# Reading a minibinder's interface with a Nocardia XRE family regulator

The starting design was a 94-residue minibinder against an XRE family transcriptional regulator from Nocardia. All structures and binding effects here are model predictions, and experiments might show something different.

Target sequence: MALSLAGKINRMIAYSHRWDEPAIDNLKIAAALTEALGRTVDPGEIAALRTGSVVEITREVAEELCALCGVTDVAYLLPVGDEDVDIDLRLQLWTLARDRGVQHVAARALTRDKLRELIADLRALPVRTR

Starting binder sequence: SVEEQAEEIIEKVIEKKEKITGKKVTFEKATLKVKGDDVTLIIKIRVEGEVPVYFPFQFDKDEEGVKNVLKHIDEEDLSDDEEKQFKHFEELNQ

The two are predicted to dock like this:
Amino acid sequence: MALSLAGKINRMIAYSHRWDEPAIDNLKIAAALTEALGRTVDPGEIAALRTGSVVEITREVAEELCALCGVTDVAYLLPVGDEDVDIDLRLQLWTLARDRGVQHVAARALTRDKLRELIADLRALPVRTR
Amino acid sequence: SVEEQAEEIIEKVIEKKEKITGKKVTFEKATLKVKGDDVTLIIKIRVEGEVPVYFPFQFDKDEEGVKNVLKHIDEEDLSDDEEKQFKHFEELNQ
Repeated sequence: MALSLAGKINRMIAYSHRWDEPAIDNLKIAAALTEALGRTVDPGEIAALRTGSVVEITREVAEELCALCGVTDVAYLLPVGDEDVDIDLRLQLWTLARDRGVQHVAARALTRDKLRELIADLRALPVRTR
Repeated sequence: SVEEQAEEIIEKVIEKKEKITGKKVTFEKATLKVKGDDVTLIIKIRVEGEVPVYFPFQFDKDEEGVKNVLKHIDEEDLSDDEEKQFKHFEELNQ
């Protein structure tokens, strides 16, 4: 099943904040991209990517979005093969771990099936509260 | 037994966390799931004065699998590609 660009952008944004802080909003995303790219990026452009109204992204915007969200491989947004699947599973896992107070995740060499099993196991843990 | 293996891992995690933090560490619970040869162990501990935290481990239930987990707890071998991503995750978790 192919991952949508909008879904992956939203996953990165949901991943990229501390467990006790809100996700970065489109106004701040646009400001960060404007600074990094040296041209105006409008919050509406970010919203269009996140809703799927725009289904294409330039490499320069993809690179800066990934950098902003702490995603080290732009192949997540611009895959050649199916490498975005593995990255997406790890982002899911790390987001679950963040929200449940998991300190150590040794998932670097796991197959997709084992990643999915670990995701299911962590999803069963309680979400931490303030 | 798998239960004895789990106890060994729990003791190692507690020992390591007490050494790193210099604080008392309390075991709260463990969840052990065995599926064929695959074991998933999720440990809940608390460092004194802090909120509880979880440590998940996946290993084969043979002697080599347990030894690999114990070695991993003592050591880490991160590739350059994964080091930045894992460091970012650690920052977000705290």

The binder's third strand lay along the target, with the backbone of Y54 hydrogen-bonded to target G101 and Q103. Binder K17 and H72 reached the same stretch, bonding to Q103 and H104 respectively. The binder's third helix covered a second patch, where F89 rested against target W94 and A97. Each trial was compared with the baseline, meaning the best design up to that point.

## Trial 1: K17L

Carrying K17L, the design was predicted to be a weaker binder than the start. Lysine on the binder's first helix had hydrogen-bonded to target Q103, which a leucine side chain cannot do. The variant could not be placed reliably on the target, so that explanation remained tentative. K17 was retained.

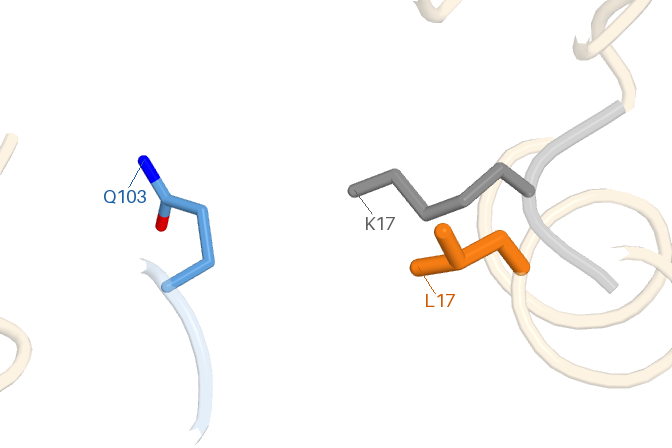
K17L beside target Q103, with the old side chain gray, the new one orange and target residues blue. Only one of the repeated predictions is pictured each time, with dashes for its possible hydrogen bonds; the description keeps to bonds found in a majority of the models.

## Trial 2: V53S and P56V

When the binder took on V53S and P56V, predicted binding improved greatly, and the pair entered the baseline. On the third strand, S53 kept contact with target Q103 and added a hydrogen bond to it. V56 still touched target V102 and L122, but also reached V105 and formed backbone hydrogen bonds with H104 and A106. Binder Q58 paired with A106 too.

Proline lacks the backbone NH used in strand pairing, so removing it plausibly let the strands zip together, although neither mutation was tested alone.

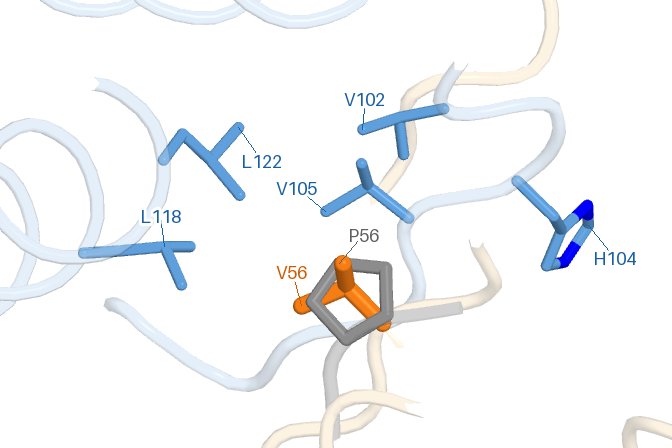
P56V among target V102, H104, V105, L118 and L122.

## Trial 3: Y54S

Y54S probably left the modelled binding just as tight, and was not kept. The binder shifted, and serine lost the ring's contact with target L125 while preserving contact with V102 and the backbone bonds to G101 and Q103. This strand position appeared to work mainly through its backbone.

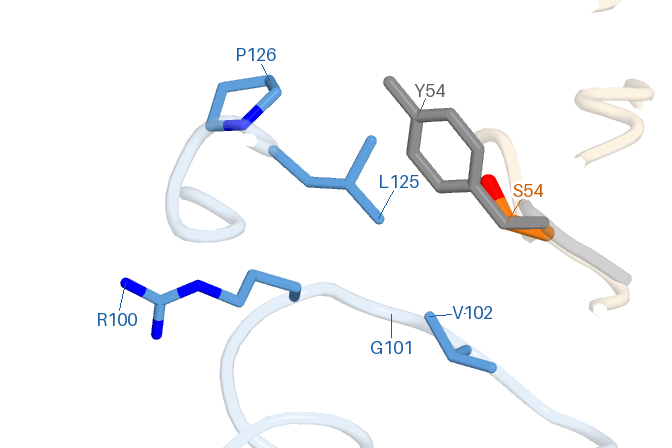
Y54S with target R100, G101, V102, L125 and P126.

## Trial 4: Y54T

With Y54T, predicted affinity stayed put. Threonine, whose branched side chain suits strands, likewise kept the backbone bonds and gave up target L125. The aromatic ring again seemed dispensable, but replacing it brought no gain, so Y54 remained.

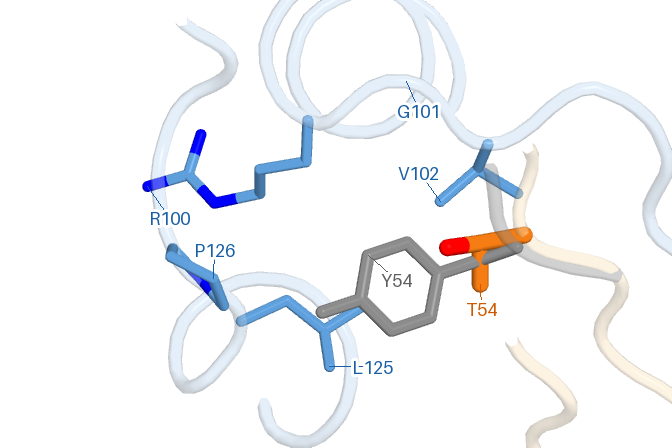
Y54T near target G101, V102 and L125.

## Trial 5: K35N and E91D

Carrying K35N and E91D, the design was a weaker predicted binder, and both were dropped. On the first strand, N35 exchanged lysine's salt bridge and packing with target E117 for a hydrogen bond. On the third helix, residue 91 went from grazing target A107 and A109 to grazing R18. The lost charge pair may have mattered, as may aspartate's poorer fit to a helix.

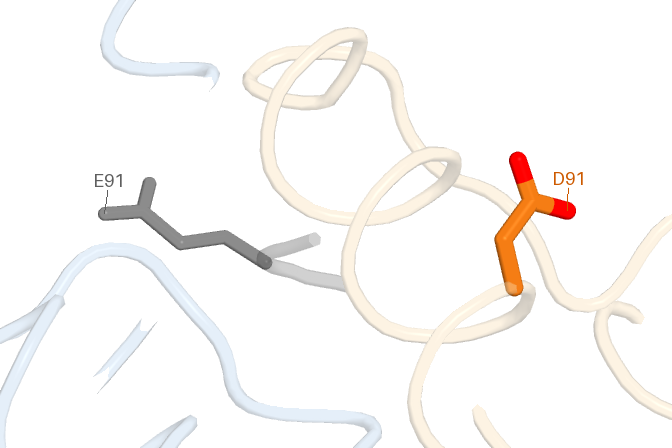
E91D, with the old binder laid onto the new pose and no target residue close enough to draw.

## Trial 6: V51Q

Giving the binder V51Q improved its computed binding, and the mutation was carried forward. Valine in this loop had made no lasting contact with the target. The longer, polar glutamine hydrogen-bonded to the backbone of target T129, which may have outweighed the loss of contact between binder V56 and target V102.

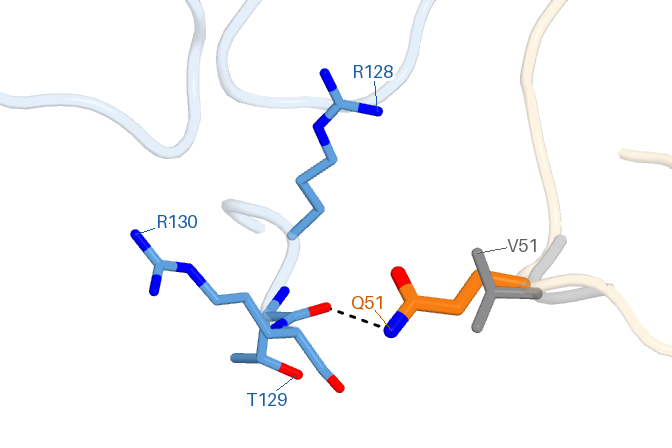
V51Q beside target R128, T129 and R130.

## Trial 7: Y54Q and D60Y

Y54Q and D60Y were predicted to leave the binder holding less tightly, so the baseline stood. Q54 kept the strand pairing and bonded to the backbone of target R100, but lost L125. Farther along the strand, Y60 replaced a salt bridge to target R108 with a hydrogen bond. Binder E91 and L92 also lost contacts with that target loop, suggesting that the bulky tyrosine may have disturbed its neighbours.

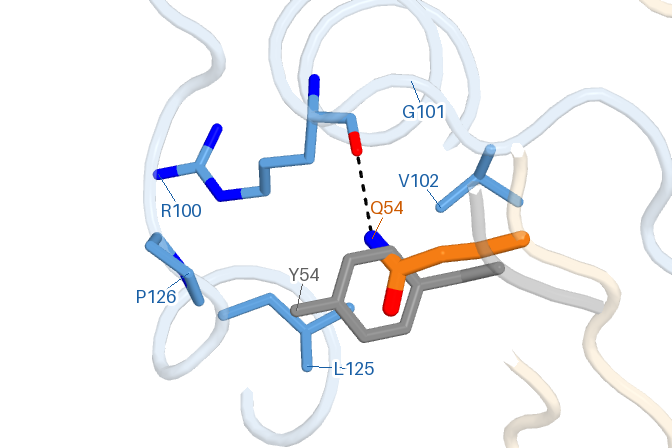
Y54Q with target R100, G101, V102 and L125.

## Trial 8: Q51E and L92N

After Q51E and L92N, expected affinity was about the same, and neither was adopted. E51 lost the bond to target T129. In this baseline, binder L92 on the third helix lay against target A106, A107 and R108, with a backbone bond to A107, whereas asparagine only brushed A107. The contacts did not explain why these losses were tolerated.

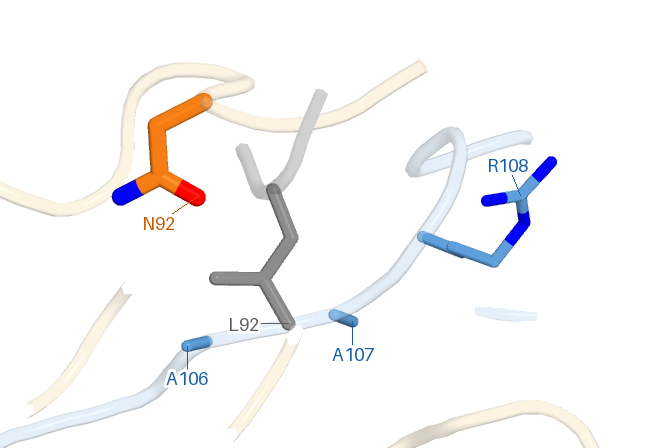
L92N beside target A106, A107 and R108.

## Trial 9: Q51N and D60N

Carrying Q51N and D60N, the design was predicted to bind no differently from the baseline, which was retained. The shorter N51 scarcely reached target T129, and neutral N60 gave up the salt bridge to target R108. Neither interaction looked essential, a reason for caution in attributing the earlier V51Q gain to its hydrogen bond alone.

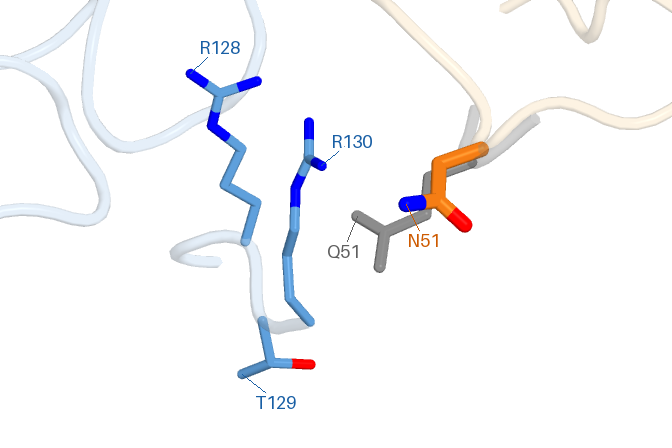
Q51N near target R128, T129 and R130.

## Trial 10: Q85S and L92Q

When the third helix took on Q85S and L92Q, modelled binding did not change appreciably. Binder residue 85 remained at the fringe of target Q103, while Q92 lost leucine's hold on target A106 through R108. Binder F89 also left target L93 and W94. Nothing in the contacts showed what compensated, and the pair was set aside.

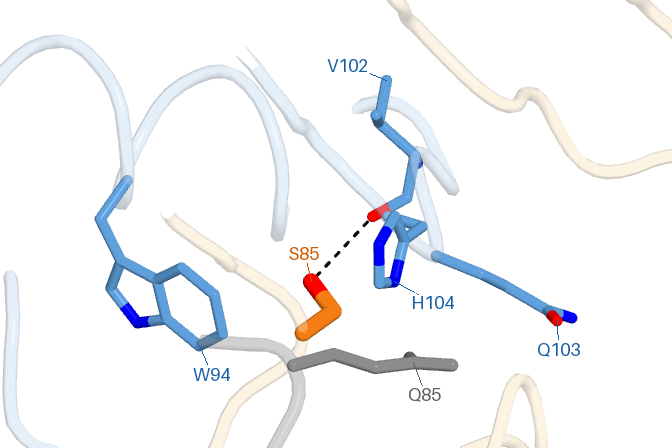
Q85S with target W94, V102, Q103 and H104.

## Trial 11: F86Y and E91D

F86Y and E91D left the predicted binding less tight and were discarded. F86, on the third helix, had nestled against target A97 and R98, but tyrosine only skimmed Q103 and H104 in a shifted pose. D91 lost the salt bridge to target R90 and the contacts with R108 and A109 that glutamate made in this baseline. E91D had now appeared in two losing pairs, making it suspect without isolating it.

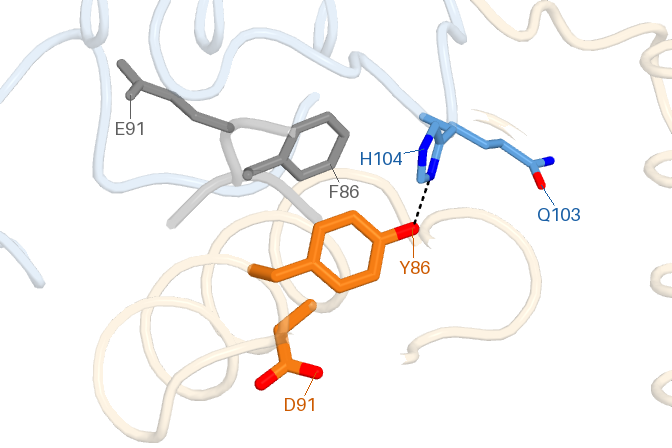
F86Y and E91D near target Q103 and H104, with the old binder laid onto the new pose.

## Trial 12: Q85V and F86K

With Q85V and F86K, predicted affinity increased sharply, and both joined the baseline. Where glutamine had hardly met target Q103, V85 sat against both Q103 and W94. Residue 86 moved from target A97 and R98 to Y15 and W94. Binder E76 and E82 gained packing on target H104 and R18 respectively, while binder K35 lost its salt bridge.

Valine offers a compact nonpolar surface, and lysine's long chain and positive charge both suit aromatic faces. Either or both could have seated the helix better.

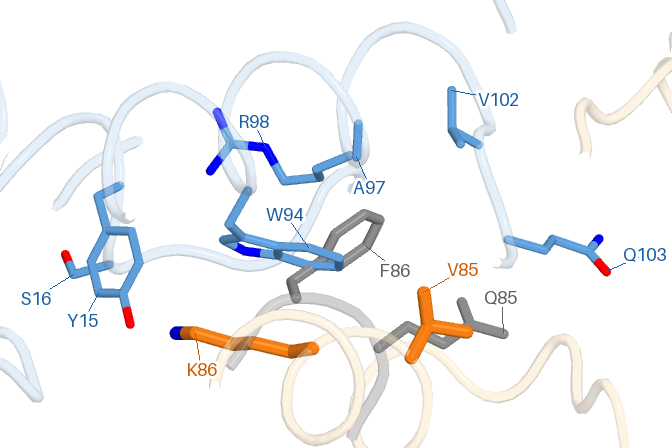
Q85V and F86K among target Y15, W94, A97, R98 and Q103.

## Trial 13: K33I

Carrying K33I, the design was about as strong a predicted binder as the baseline, and K33 stayed. Isoleucine on the first strand lost the salt bridge to target D121 and made only a glancing contact. That charge pair apparently contributed little, as is common where water competes for the charges.

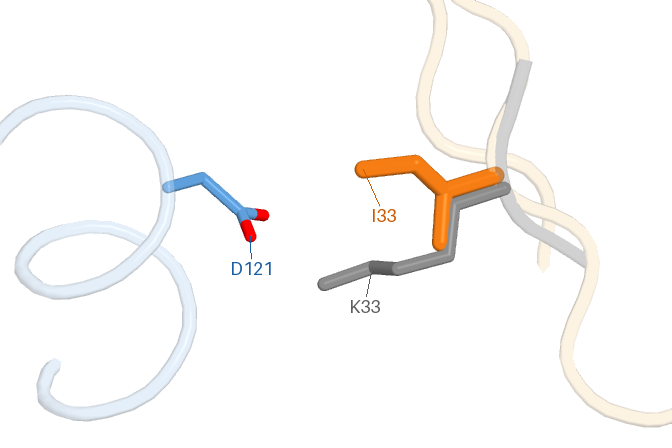
K33I beside target D121.

## Trial 14: E83L and L92K

Giving the third helix E83L and L92K caused a large loss of computed binding, and neither was kept. Residue 83 only grazed target R18 in either form. Binder L92, which by now rested on target V105 and L110, lost steady contact as lysine, and neighbouring H88, F89 and N93 each lost an interaction.

A charge probably suited this nonpolar patch poorly. The polar replacements tolerated earlier had been uncharged and made in a differently seated helix, although E83L could also have contributed here.

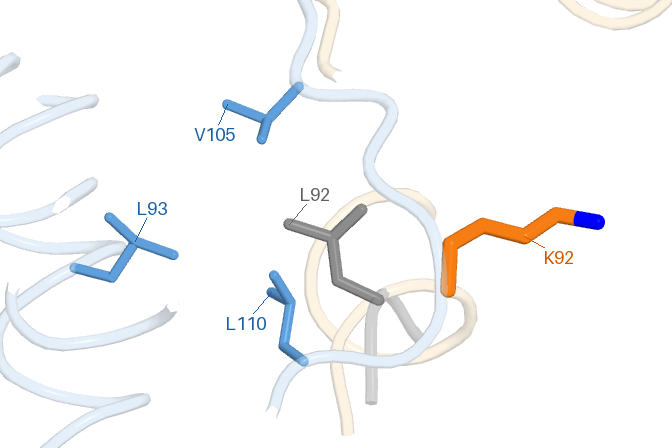
L92K with target L93, V105 and L110.

## Trial 15: K17Q and E76N

K17Q and E76N left the modelled binding about as tight, so the baseline held. Q17 preserved the hydrogen bond to target Q103, consistent with a need for polarity that leucine had not met. N76 largely withdrew from target H104, perhaps offset by new bonds from the same binder loop, through the L78 and S79 backbones, to Q103.

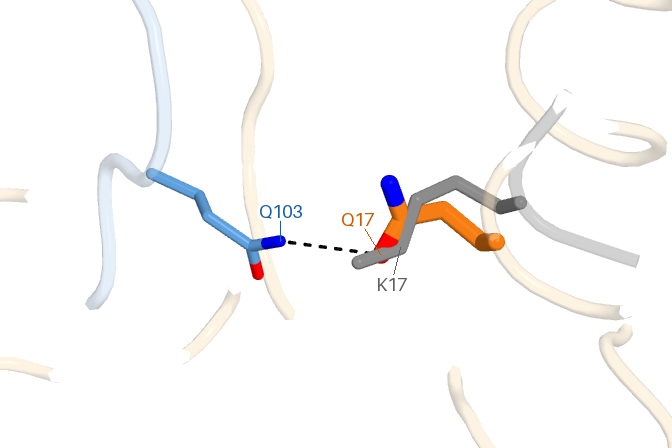
K17Q beside target Q103.

## Trial 16: E76V and V85S

After E76V and V85S, expected affinity decreased, and the pair was rejected. V76 still touched target H104. S85 kept contact with target W94 but traded packing on Q103 for a bond to its backbone, and binder F89 slipped from target V102 toward H104. Serine had been tolerated in place of glutamine, so losing valine's nonpolar surface was a plausible cost, though not separable from E76V.

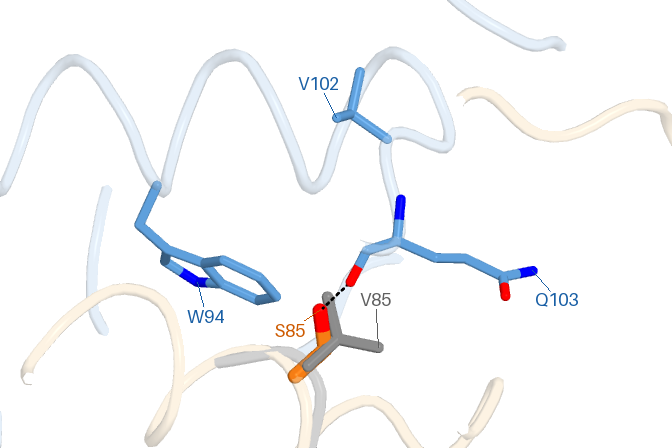
V85S with target W94, V102 and Q103.

## Trial 17: Q51E and F89S

Carrying Q51E and F89S, the design was predicted to be a far weaker binder and went no further. F89 had filled a hydrophobic pocket formed by target L93, W94, A97, V102 and V105. Serine reached only W94 and V105, albeit with a hydrogen bond to W94. E51 again lost target T129, but its earlier tolerance pointed to the underfilled pocket as the likelier cause.

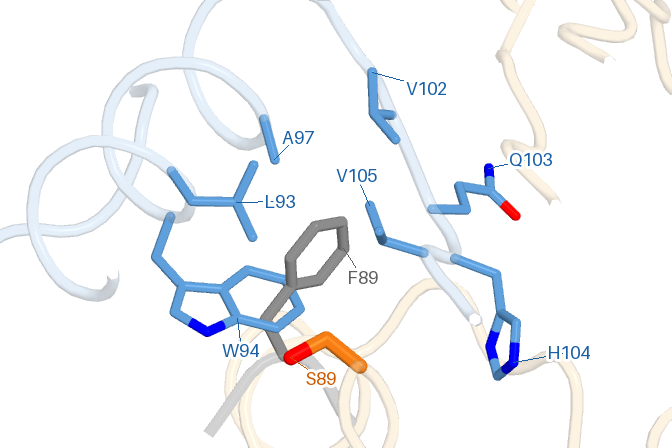
F89S among target L93, W94, A97, V102 and V105.

## Trial 18: H72I and E90F

When the binder took on H72I and E90F, the predicted result was a loss of binding, and both were dropped. On the second helix, I72 kept contact with target A106 but lost histidine's packing and hydrogen bond with H104. On the third, F90 lost the bond to target Y15 and only brushed T72 and R90. Each removed a polar partner, so either could have been responsible.

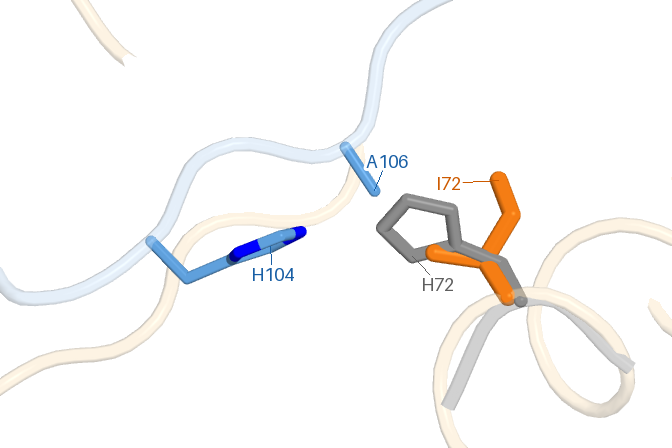
H72I beside target H104 and A106.

## The best design and what the target wants

The best design carried V51Q, V53S, P56V, Q85V and F86K. It was predicted to bind far better than the start, with a confidently modelled interface.

Final binder sequence: SVEEQAEEIIEKVIEKKEKITGKKVTFEKATLKVKGDDVTLIIKIRVEGEQPSYFVFQFDKDEEGVKNVLKHIDEEDLSDDEEKVKKHFEELNQ

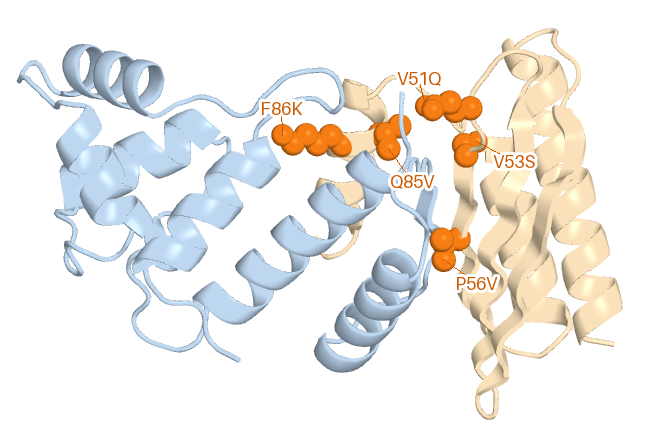
The final complex, with the target pale blue, the binder pale orange and side chains that differ from the start as orange spheres.

The predictions favored a binder strand whose backbone, at positions 54, 56 and 58, paired with target G101 through A106, with serine at 53 and valine rather than proline at 56. They also favored a helix seated around target W94 and V105, with a compact hydrophobic residue at 85, lysine at 86, an aromatic ring at 89 and leucine at 92. Around this core, hydrogen-bonding side chains were preferred at binder positions 17, 51, 72 and 90, while the ring at 54 and the salt bridges from 33 and 60 appeared optional.

The changes to avoid, mostly inferred from paired mutations, were shrinking F89, charging position 92, shortening E91 to aspartate, and replacing the polar partners of target Q103, H104 and Y15 at positions 17, 72 and 90 with hydrophobic residues.